# Substitutions in an antibody Fv against NapD

The target is NapD from Aeromonadaceae, a chaperone for periplasmic nitrate reductase. Its site comprises a helix, several β-strands and the loops around them.

Target sequence: MTEHEWHVASLVVYCRPEHMQAAMDAITRLEGVEVPVSSDQGKLVVAIEGPSKRGVVDAIDRIALLDGILSTTLIYHEFAELEAGEEQQ

Starting Fv: VH: QVQLVQSGAEVKKPGSSVKVSCKASGYISIHHEVSWVRQAPGQGLEYLGYIAPNIDIINYNEKFKGRVTITADKSTSTAYMELSSLRSEDTAVYYCARTHFLPSLKDNYDVWGQGTMVTVSS VL: DVVMTQSPLSLPVTLGQPASISCRSSQSLQDSDGNNYLNWFQQRPGQSPRRLIYKASNRASGVPDRFSGSGSGTDFTLKISRVEAEDVGVYYCMQDFYGRYTFGQGTKLEIK

Computed backbone of the complex, before any changes:
């Protein structure tokens, strides 16, 4: 148990522009989740990081259910083994 | 060792447009963005906008009232910034910068172009 | 717009001594998770800017550990523990929390 996996995923999310700020606020409250790029037109990228693939899938499922979300599309998913001392809390 | 090479200096008249290019090696990652920042002589930095070319997300600083247009040509790994209706206060060095918007990958966070001097004078 | 205010605007420092630069934002840069969307950039004379710090306290790749960032909400600090000659330049804070990213006025660091 001296090394752990670290997963990084990103997805394209379309949402109704009028719900976008509330959706972004709700998305960023999920642990390990950020919105690094977005447009005014309701298109954004959600970045998800965490120790397991299941956590990534669970976050995607929760995002898809948020009010104003029209679609989610996974566009990137990689994982790596963490070296000792690079572990995240 | 990614490099960003910008087009050469330009001298423009008020009311005209300028289009600055920014050619990068390595537009392979879908998580790169190209940002545009300017610096008037003796002044600080001012953000213009960005493009994530592989995802087609563009974000503008609305201060420029639709005068700025940011585009990219993925086949040539080149981003463009066009500023229209030029005024003397648009005289500045214009920089492009490439960043990763997934910083957990621990790559070099920024790569900057050399800057393009745009002079607007009558 | 979010106004970013730096102090001091001019910072003469003796080699080997610490330096500290403050940045205050007119609005909180902290999200509901506690992340602070504040960056520090360095621009050496005649060069393009380079990011030193992101999310208030994280050093960008290749940045020496004598640079550190701290703060939250509206008040942030960049510290250089021991100033070296190569540290001469202008330092900018920048917020990337709101859609119209804005920079502070810059702090010119000089060796006395």
């Amino acid at each position: 148990m001296t090394e752990h996996e670290w997963h990084v995923a990103s997805l394209v999310v379309y949402c109704r522009p009028e719900h976008m700020q509330a959706a972004m606020d709700a998305i960023t409250r999920l642990e390990g989740v950020e919105v690094p790029v977005s447009s005014d037109q309701g298109k954004l990228v959600v970045a998800i990081e965490g120790p397991s693939k299941r956590g990534v899938v669970d976050a995607i499922d929760r995002i898809a259910l948020l009010d104003g979300i029209l679609s989610t599309t996974l566009i990137y998913h990689e994982f790596a083994e963490l070296e000792a001392g690079e572990e995240q809390q | 060792q990614v490099q960003l090479v910008q087009s050469g200096a330009e001298v423009k008249k008020p009311g005209s447009s300028v289009k600055v290019s920014c050619k990068a090696s390595g537009y392979i990652s879908i998580h790169h963005e190209v940002s545009w920042v300017r610096q008037a002589p003796g002044q600080g930095l001012e953000y213009l906008g960005y493009i994530a070319p592989n995802i087609d997300i563009i974000n503008y600083n609305e201060k420029f009232k639709g005068r700025v247009t940011i585009t990219a040509d993925k086949s040539t790994s080149t981003a463009y910034m066009e500023l229209s209706s030029l005024r003397s206060e648009d005289t500045a060095v214009y920089y492009c910068a490439r960043t990763h918007f997934l910083p957990s990958l621990k790559d070099n966070y920024d790569v900057w172009g050399q800057g393009t001097m745009v002079t607007v004078s009558s | 717009d979010v106004v970013m205010t730096q102090s001091p605007l001019s910072l003469p420092v003796t080699l080997g001594q610490p330096a500290s630069i403050s940045c205050r934002s007119s609005q909180s840069l902290q999200d509901s998770d506690g992340n602070n969307y504040l960056n520090w950039f360095q621009q050496r004379p005649g060069q393009s800017p380079r990011r030193l710090i992101y999310k208030a306290s994280n050093r960008a790749s290749g940045v020496p550990d004598r640079f550190s960032g701290s703060g939250s909400g509206t008040d942030f600090t960049l510290k250089i523990s021991r100033v070296e000659a190569e540290d001469v330049g202008v330092y900018y804070c920048m917020q990337d929390f709101y859609g119209r990213y804005t920079f502070g006025q810059g702090t010119k660091l000089e060796i006395k």

All structures and outcomes here are a structural model's predictions, plausible but never measured. Binder residues are labelled HC (heavy chain) or LC (light chain), and numbering is sequential along each chain. Each step is compared with the reference, the best design so far.

At the start, HC Tyr50, Ile57 and Phe101 surround target Val37, while LC Lys55 forms a salt bridge with target Glu34.

## Step 1: HC Ile55Leu, HC Ile57Pro, LC Asp33Ser

This variant scores far below the reference. HC Ile55 originally rests on target Val45 and Ile75, and HC Ile57 on target Val37, Ser38, Lys43 and Leu44; LC Asp33 is peripheral. The variant cannot be placed reliably. Proline may distort CDR-H2, but its effect is not isolated.

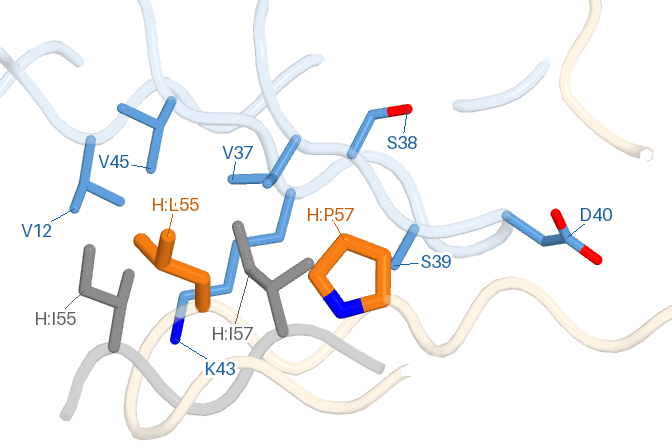
HC Ile55Leu and Ile57Pro overlaid on the earlier pose, with old side chains gray, new ones orange, and target residues including Val37, Lys43 and Val45 blue. These views use one predicted model apiece and draw its polar contacts as dashes; the text goes by what most predictions agree on, which may be fewer bonds.

## Step 2: LC Asp31Tyr

Predicted affinity falls sharply. The aspartate only grazes target Thr28, and with tyrosine no dependable binding mode emerges. So faint a contact does not explain the loss in this background.

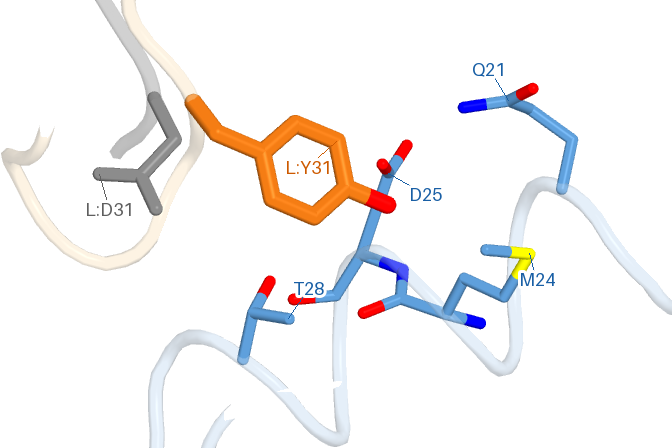
LC Asp31Tyr beside target Gln21, Met24, Asp25 and Thr28.

## Step 3: HC Phe101Val

Computed binding goes down steeply. The phenylalanine covers target Pro36, Val37 and Val45, whereas the valine variant has no reliable placement. Valine is also hydrophobic, but probably too short to span this patch.

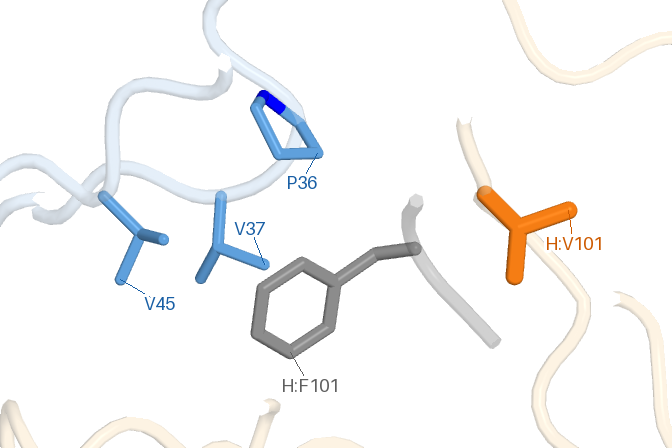
HC Phe101Val with target Pro36, Val37 and Val45.

## Step 4: HC Tyr50Leu, HC Ile57Val, HC Ile58His

The combination ranks far worse. In the reference, HC Tyr50 and Ile57 both meet target Val37, the tyrosine hydrogen-bonds to the backbone of target Ser38, and HC Ile58 sits at the margin. The new complex is uncertain. Shrinking both central side chains and removing the hydroxyl plausibly loosens the fit.

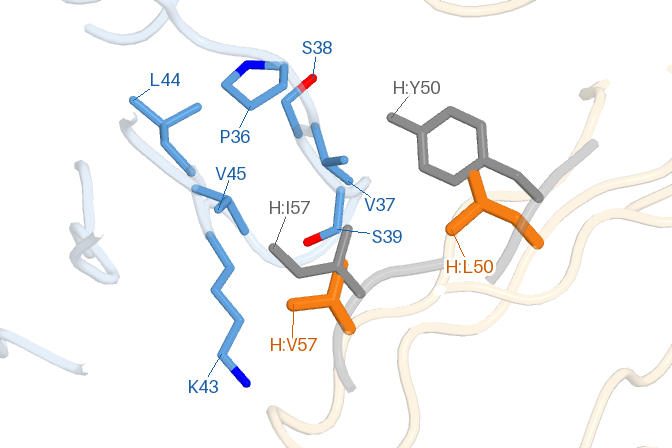
HC Ile57Val and Tyr50Leu near target Val37, Ser38 and Leu44.

## Step 5: LC Tyr98Gln

Predicted affinity rises sharply, and this design becomes the reference. The CDR-L3 tyrosine has no lasting contact with NapD. Glutamine hydrogen-bonds to target Gln21, Asp25 and Thr28, lies against target Met24, and makes a backbone hydrogen bond to target Ser38. Its slender amide both donates and accepts hydrogen bonds, which likely suits this polar helix face.

Its neighbours engage too: LC Gly99 pairs backbone to backbone with target Val35, and LC Arg100 hydrogen-bonds to target Gln21.

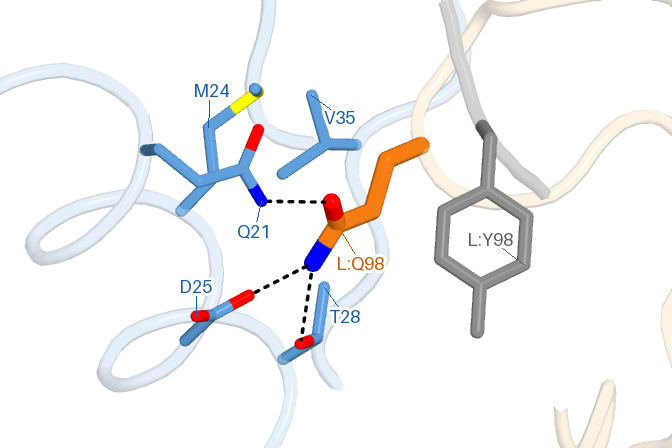
LC Tyr98Gln, with the old binder overlaid on the new pose, beside target Gln21, Met24, Asp25 and Thr28.

## Step 6: HC Tyr50Glu, HC Ile57Asp, LC Arg100Ser

These substitutions score far below the new reference. They replace two side chains around target Val37 with acids and remove the arginine that bonds to target Gln21. No trustworthy complex results, perhaps because burying carboxylates against a hydrophobic surface is costly.

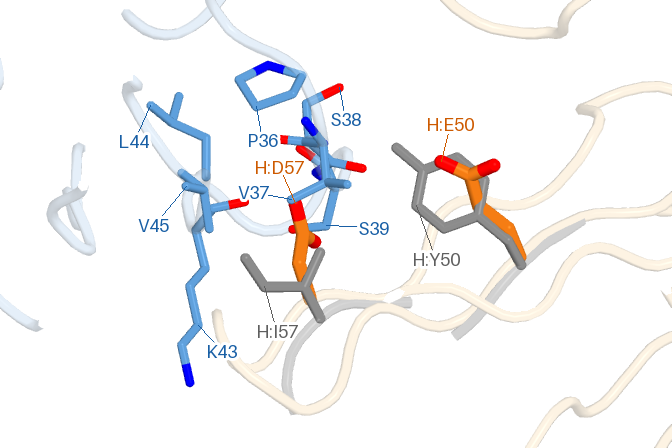
HC Ile57Asp and Tyr50Glu overlaid on the earlier pose near target Val37, Ser38 and Lys43.

## Step 7: HC Ile57Glu

Glutamate ranks far worse. Isoleucine fits against target Val37, Lys43 and Leu44, while the variant's position is unresolved. A nearby lysine might seem to invite an acid, but this isolated change suggests that nonpolar packing matters more here.

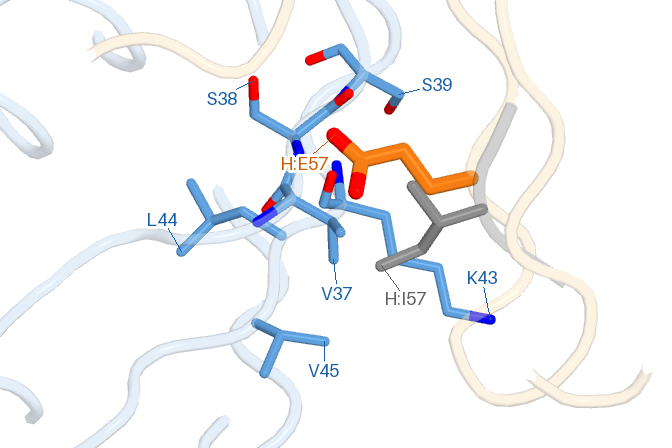
HC Ile57Glu overlaid on the earlier pose among target Val37, Lys43 and Leu44.

## Step 8: HC Asp56Ser, HC Ile58Phe, LC Asp31Ser

Computed binding goes down. Before and after, HC 56 only brushes target Lys43, HC 58 target Ser38 and Ser39, and LC 31 target Thr28. These marginal contacts offer no clear explanation.

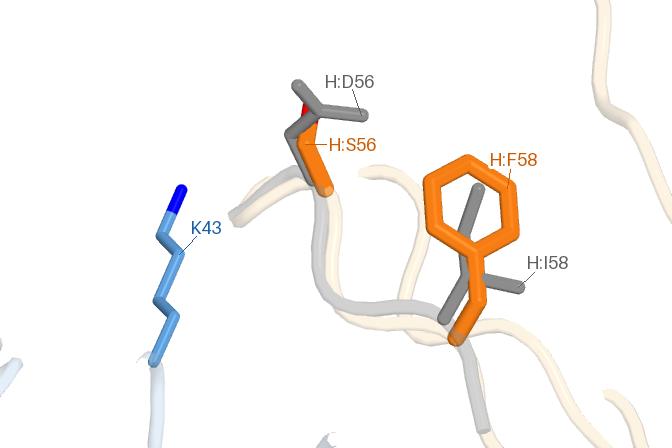
HC Ile58Phe and Asp56Ser with target Lys43.

## Step 9: HC Ile55Gln, LC Asp31Ala, LC Arg100Gln

The variant scores below the reference. HC Gln55 keeps the backbone hydrogen bond to target Lys43 and the contact with target Val45, and LC 31 stays peripheral. LC 100 shifts its hydrogen bond from target Gln21 to Ser38, and LC Asp33 loses its bond to the backbone of target Gly32. The light-chain changes may therefore account for the decline.

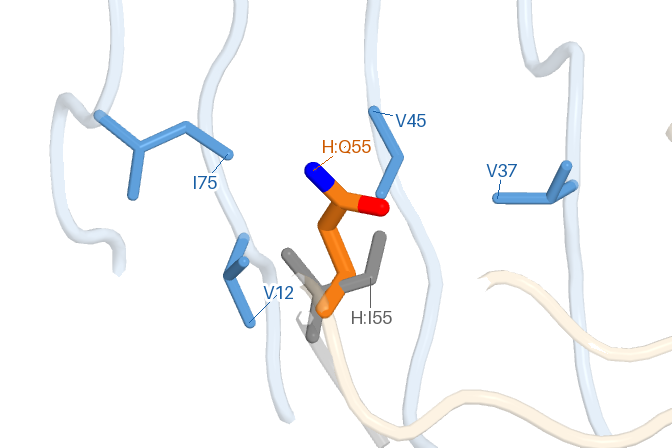
HC Ile55Gln near target Val12, Val37, Val45 and Ile75.

## Step 10: HC Ile55Leu, LC Ser32Thr, LC Gln98Arg

Predicted affinity falls. LC Arg98 forms a salt bridge with target Asp25 but lacks glutamine's bond to target Gln21. LC Thr32 adds hydrogen bonding to target Thr28. HC 55 moves from target Val45 to Ile75, and HC Ile57 loses contact with target Ser38 and Leu44. The new polar contacts apparently do not repay these losses.

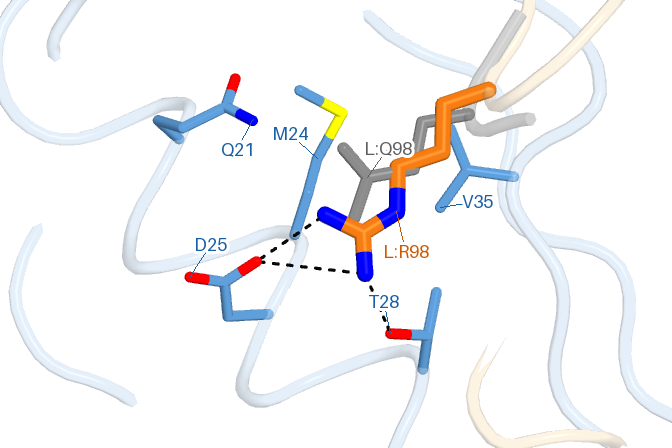
LC Gln98Arg facing target Gln21, Met24, Asp25 and Thr28.

## Step 11: HC Tyr50Ile, HC Ile58Leu, HC Leu105Ile

This set ranks far worse. HC Ile50 loses the tyrosine's hold on target Val37 and Ser38, and HC His31 no longer bonds to target Ser10. HC 58 remains marginal. HC 105, already on target Val8, now also reaches target Glu78, Phe79 and Ala80. Extra contact at the rim seems a poor exchange for contact at the centre.

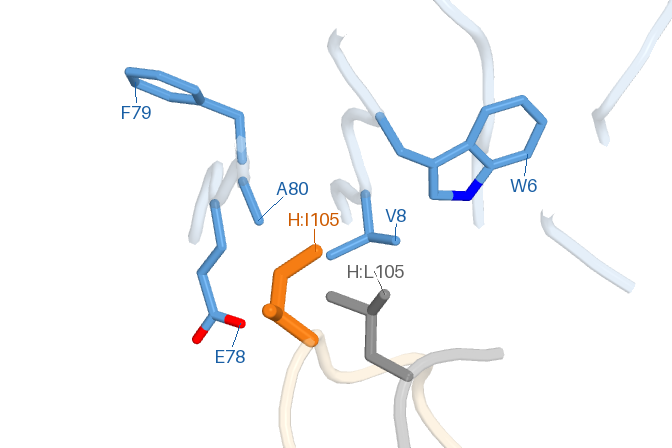
HC Leu105Ile with target Val8, Glu78, Phe79 and Ala80.

## Step 12: LC Asp31Tyr, LC Ser32Thr, LC Asp33Thr

Computed binding goes up, and all three CDR-L1 substitutions join LC Gln98 in the reference. Where aspartate hardly reached, LC Tyr31 lies across target Thr28 and Glu34 and hydrogen-bonds to the backbone of target Val35. LC Thr32 bonds to the target backbone at Leu30 and Gly32 rather than Arg29. LC 33 trades its bond to target Gly32 for one to target Glu34, which LC Asn35 now also bonds to.

Replacing acids with neutral hydrogen-bond donors probably suits this acidic target loop. LC Asp31Tyr alone ranks far worse in step 2, so its effect appears to depend on the threonines, LC Gln98 or both.

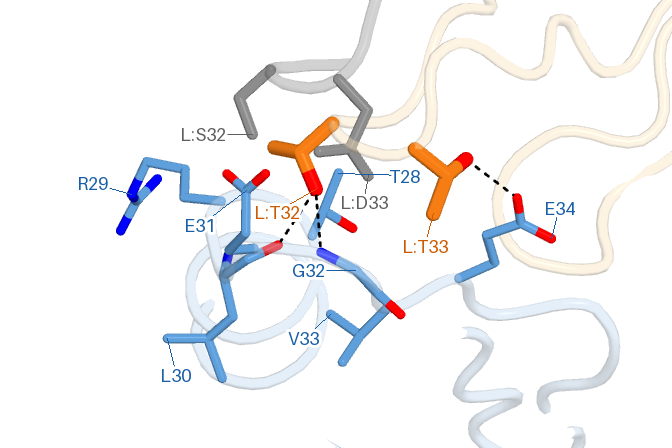
LC Ser32Thr and Asp33Thr along target Thr28 through Glu34.

## Step 13: HC Leu105His, LC Tyr37Asn, LC Gln98Asn

A large fall in predicted affinity follows. HC 105 leaves target Tyr76, and LC 37 gives up its hydrogen bond to target Glu34 and its contact with target Pro36. LC Asn98 retains backbone bonding but loses the bonds to target Gln21, Asp25 and Thr28, presumably because it is one methylene shorter. Any of these losses could contribute.

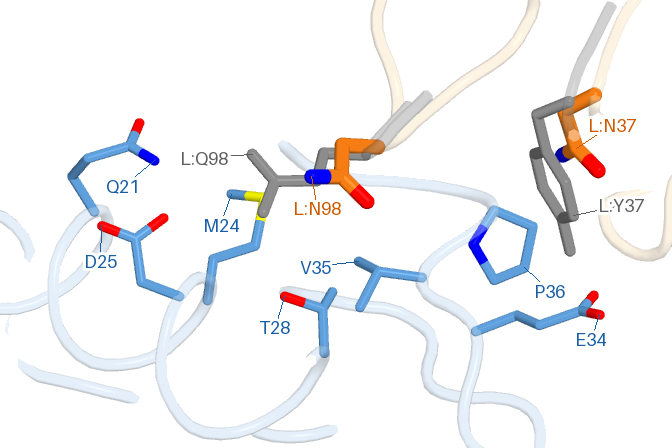
LC Gln98Asn and Tyr37Asn with target Gln21, Asp25, Thr28, Glu34 and Pro36.

## Step 14: HC Ile55Val, LC Gln98His, LC Gly99Ala

The design ranks worse. HC Val55 gains contact with target Val12 and Val45, but LC His98 disengages from the helix and LC Ala99 loses the backbone pairing with target Val35. The rigid ring, the added methyl group or both may unseat CDR-L3.

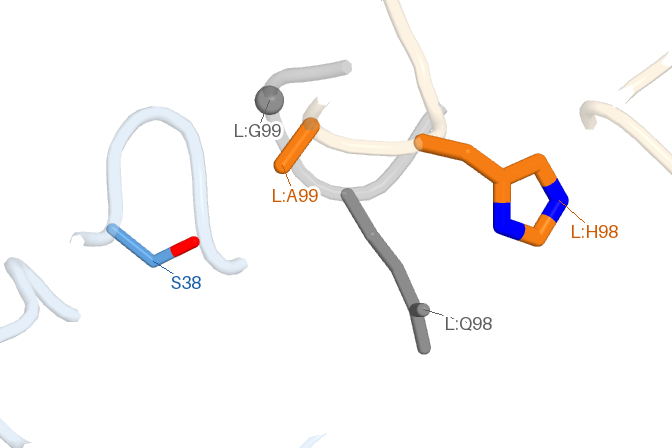
LC Gln98His and Gly99Ala, with the old binder overlaid on the new pose, near target Ser38.

## Step 15: HC Glu33Leu

The variant scores about level with the reference, which is retained. Either side chain merely skims target Val37, so the added hydrophobicity probably has little to act on.

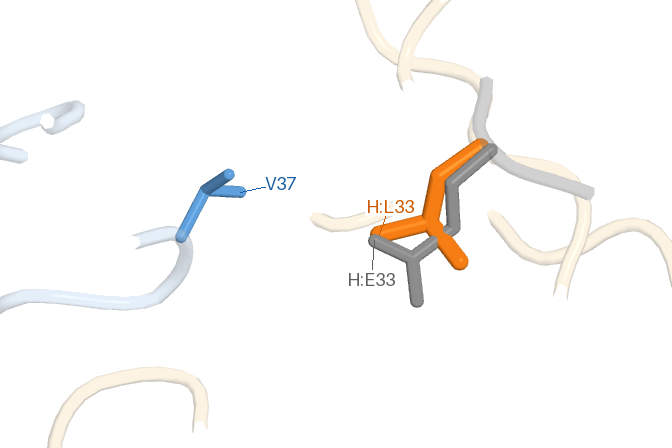
HC Glu33Leu beside target Val37.

## The final design

The best design, from step 12, carries LC Asp31Tyr, Ser32Thr, Asp33Thr and Tyr98Gln. It ranks far better than the start, and its interface is predicted with confidence.

Final Fv: VH: QVQLVQSGAEVKKPGSSVKVSCKASGYISIHHEVSWVRQAPGQGLEYLGYIAPNIDIINYNEKFKGRVTITADKSTSTAYMELSSLRSEDTAVYYCARTHFLPSLKDNYDVWGQGTMVTVSS VL: DVVMTQSPLSLPVTLGQPASISCRSSQSLQYTTGNNYLNWFQQRPGQSPRRLIYKASNRASGVPDRFSGSGSGTDFTLKISRVEAEDVGVYYCMQDFQGRYTFGQGTKLEIK

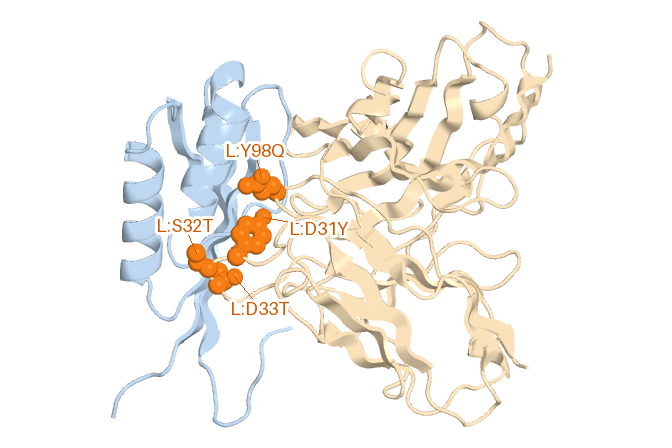
The final complex, with NapD pale blue, the binder pale orange and side chains that differ from the start as orange spheres.

## What NapD wants from a binder

On the hydrophobic patch around target Val37, the predictions favor aromatic rings at HC 50 and 101 and isoleucine at HC 57. Against the helix they favor glutamine at LC 98, with the reach to bond to target Gln21, Asp25 and Thr28, followed by LC Gly99 and Arg100. Around target Glu34 they favor neutral hydroxyl-bearing residues, LC Tyr31, Thr32 and Thr33 as a group, supported by LC Tyr37 and the positive charge of LC Lys55.

The predictions most clearly disfavor a smaller side chain at HC 101, an acid at HC 57 and tyrosine at LC 98. Replacing HC Tyr50 or LC Gln98 also looks unfavorable, although that evidence comes mostly from combined substitutions.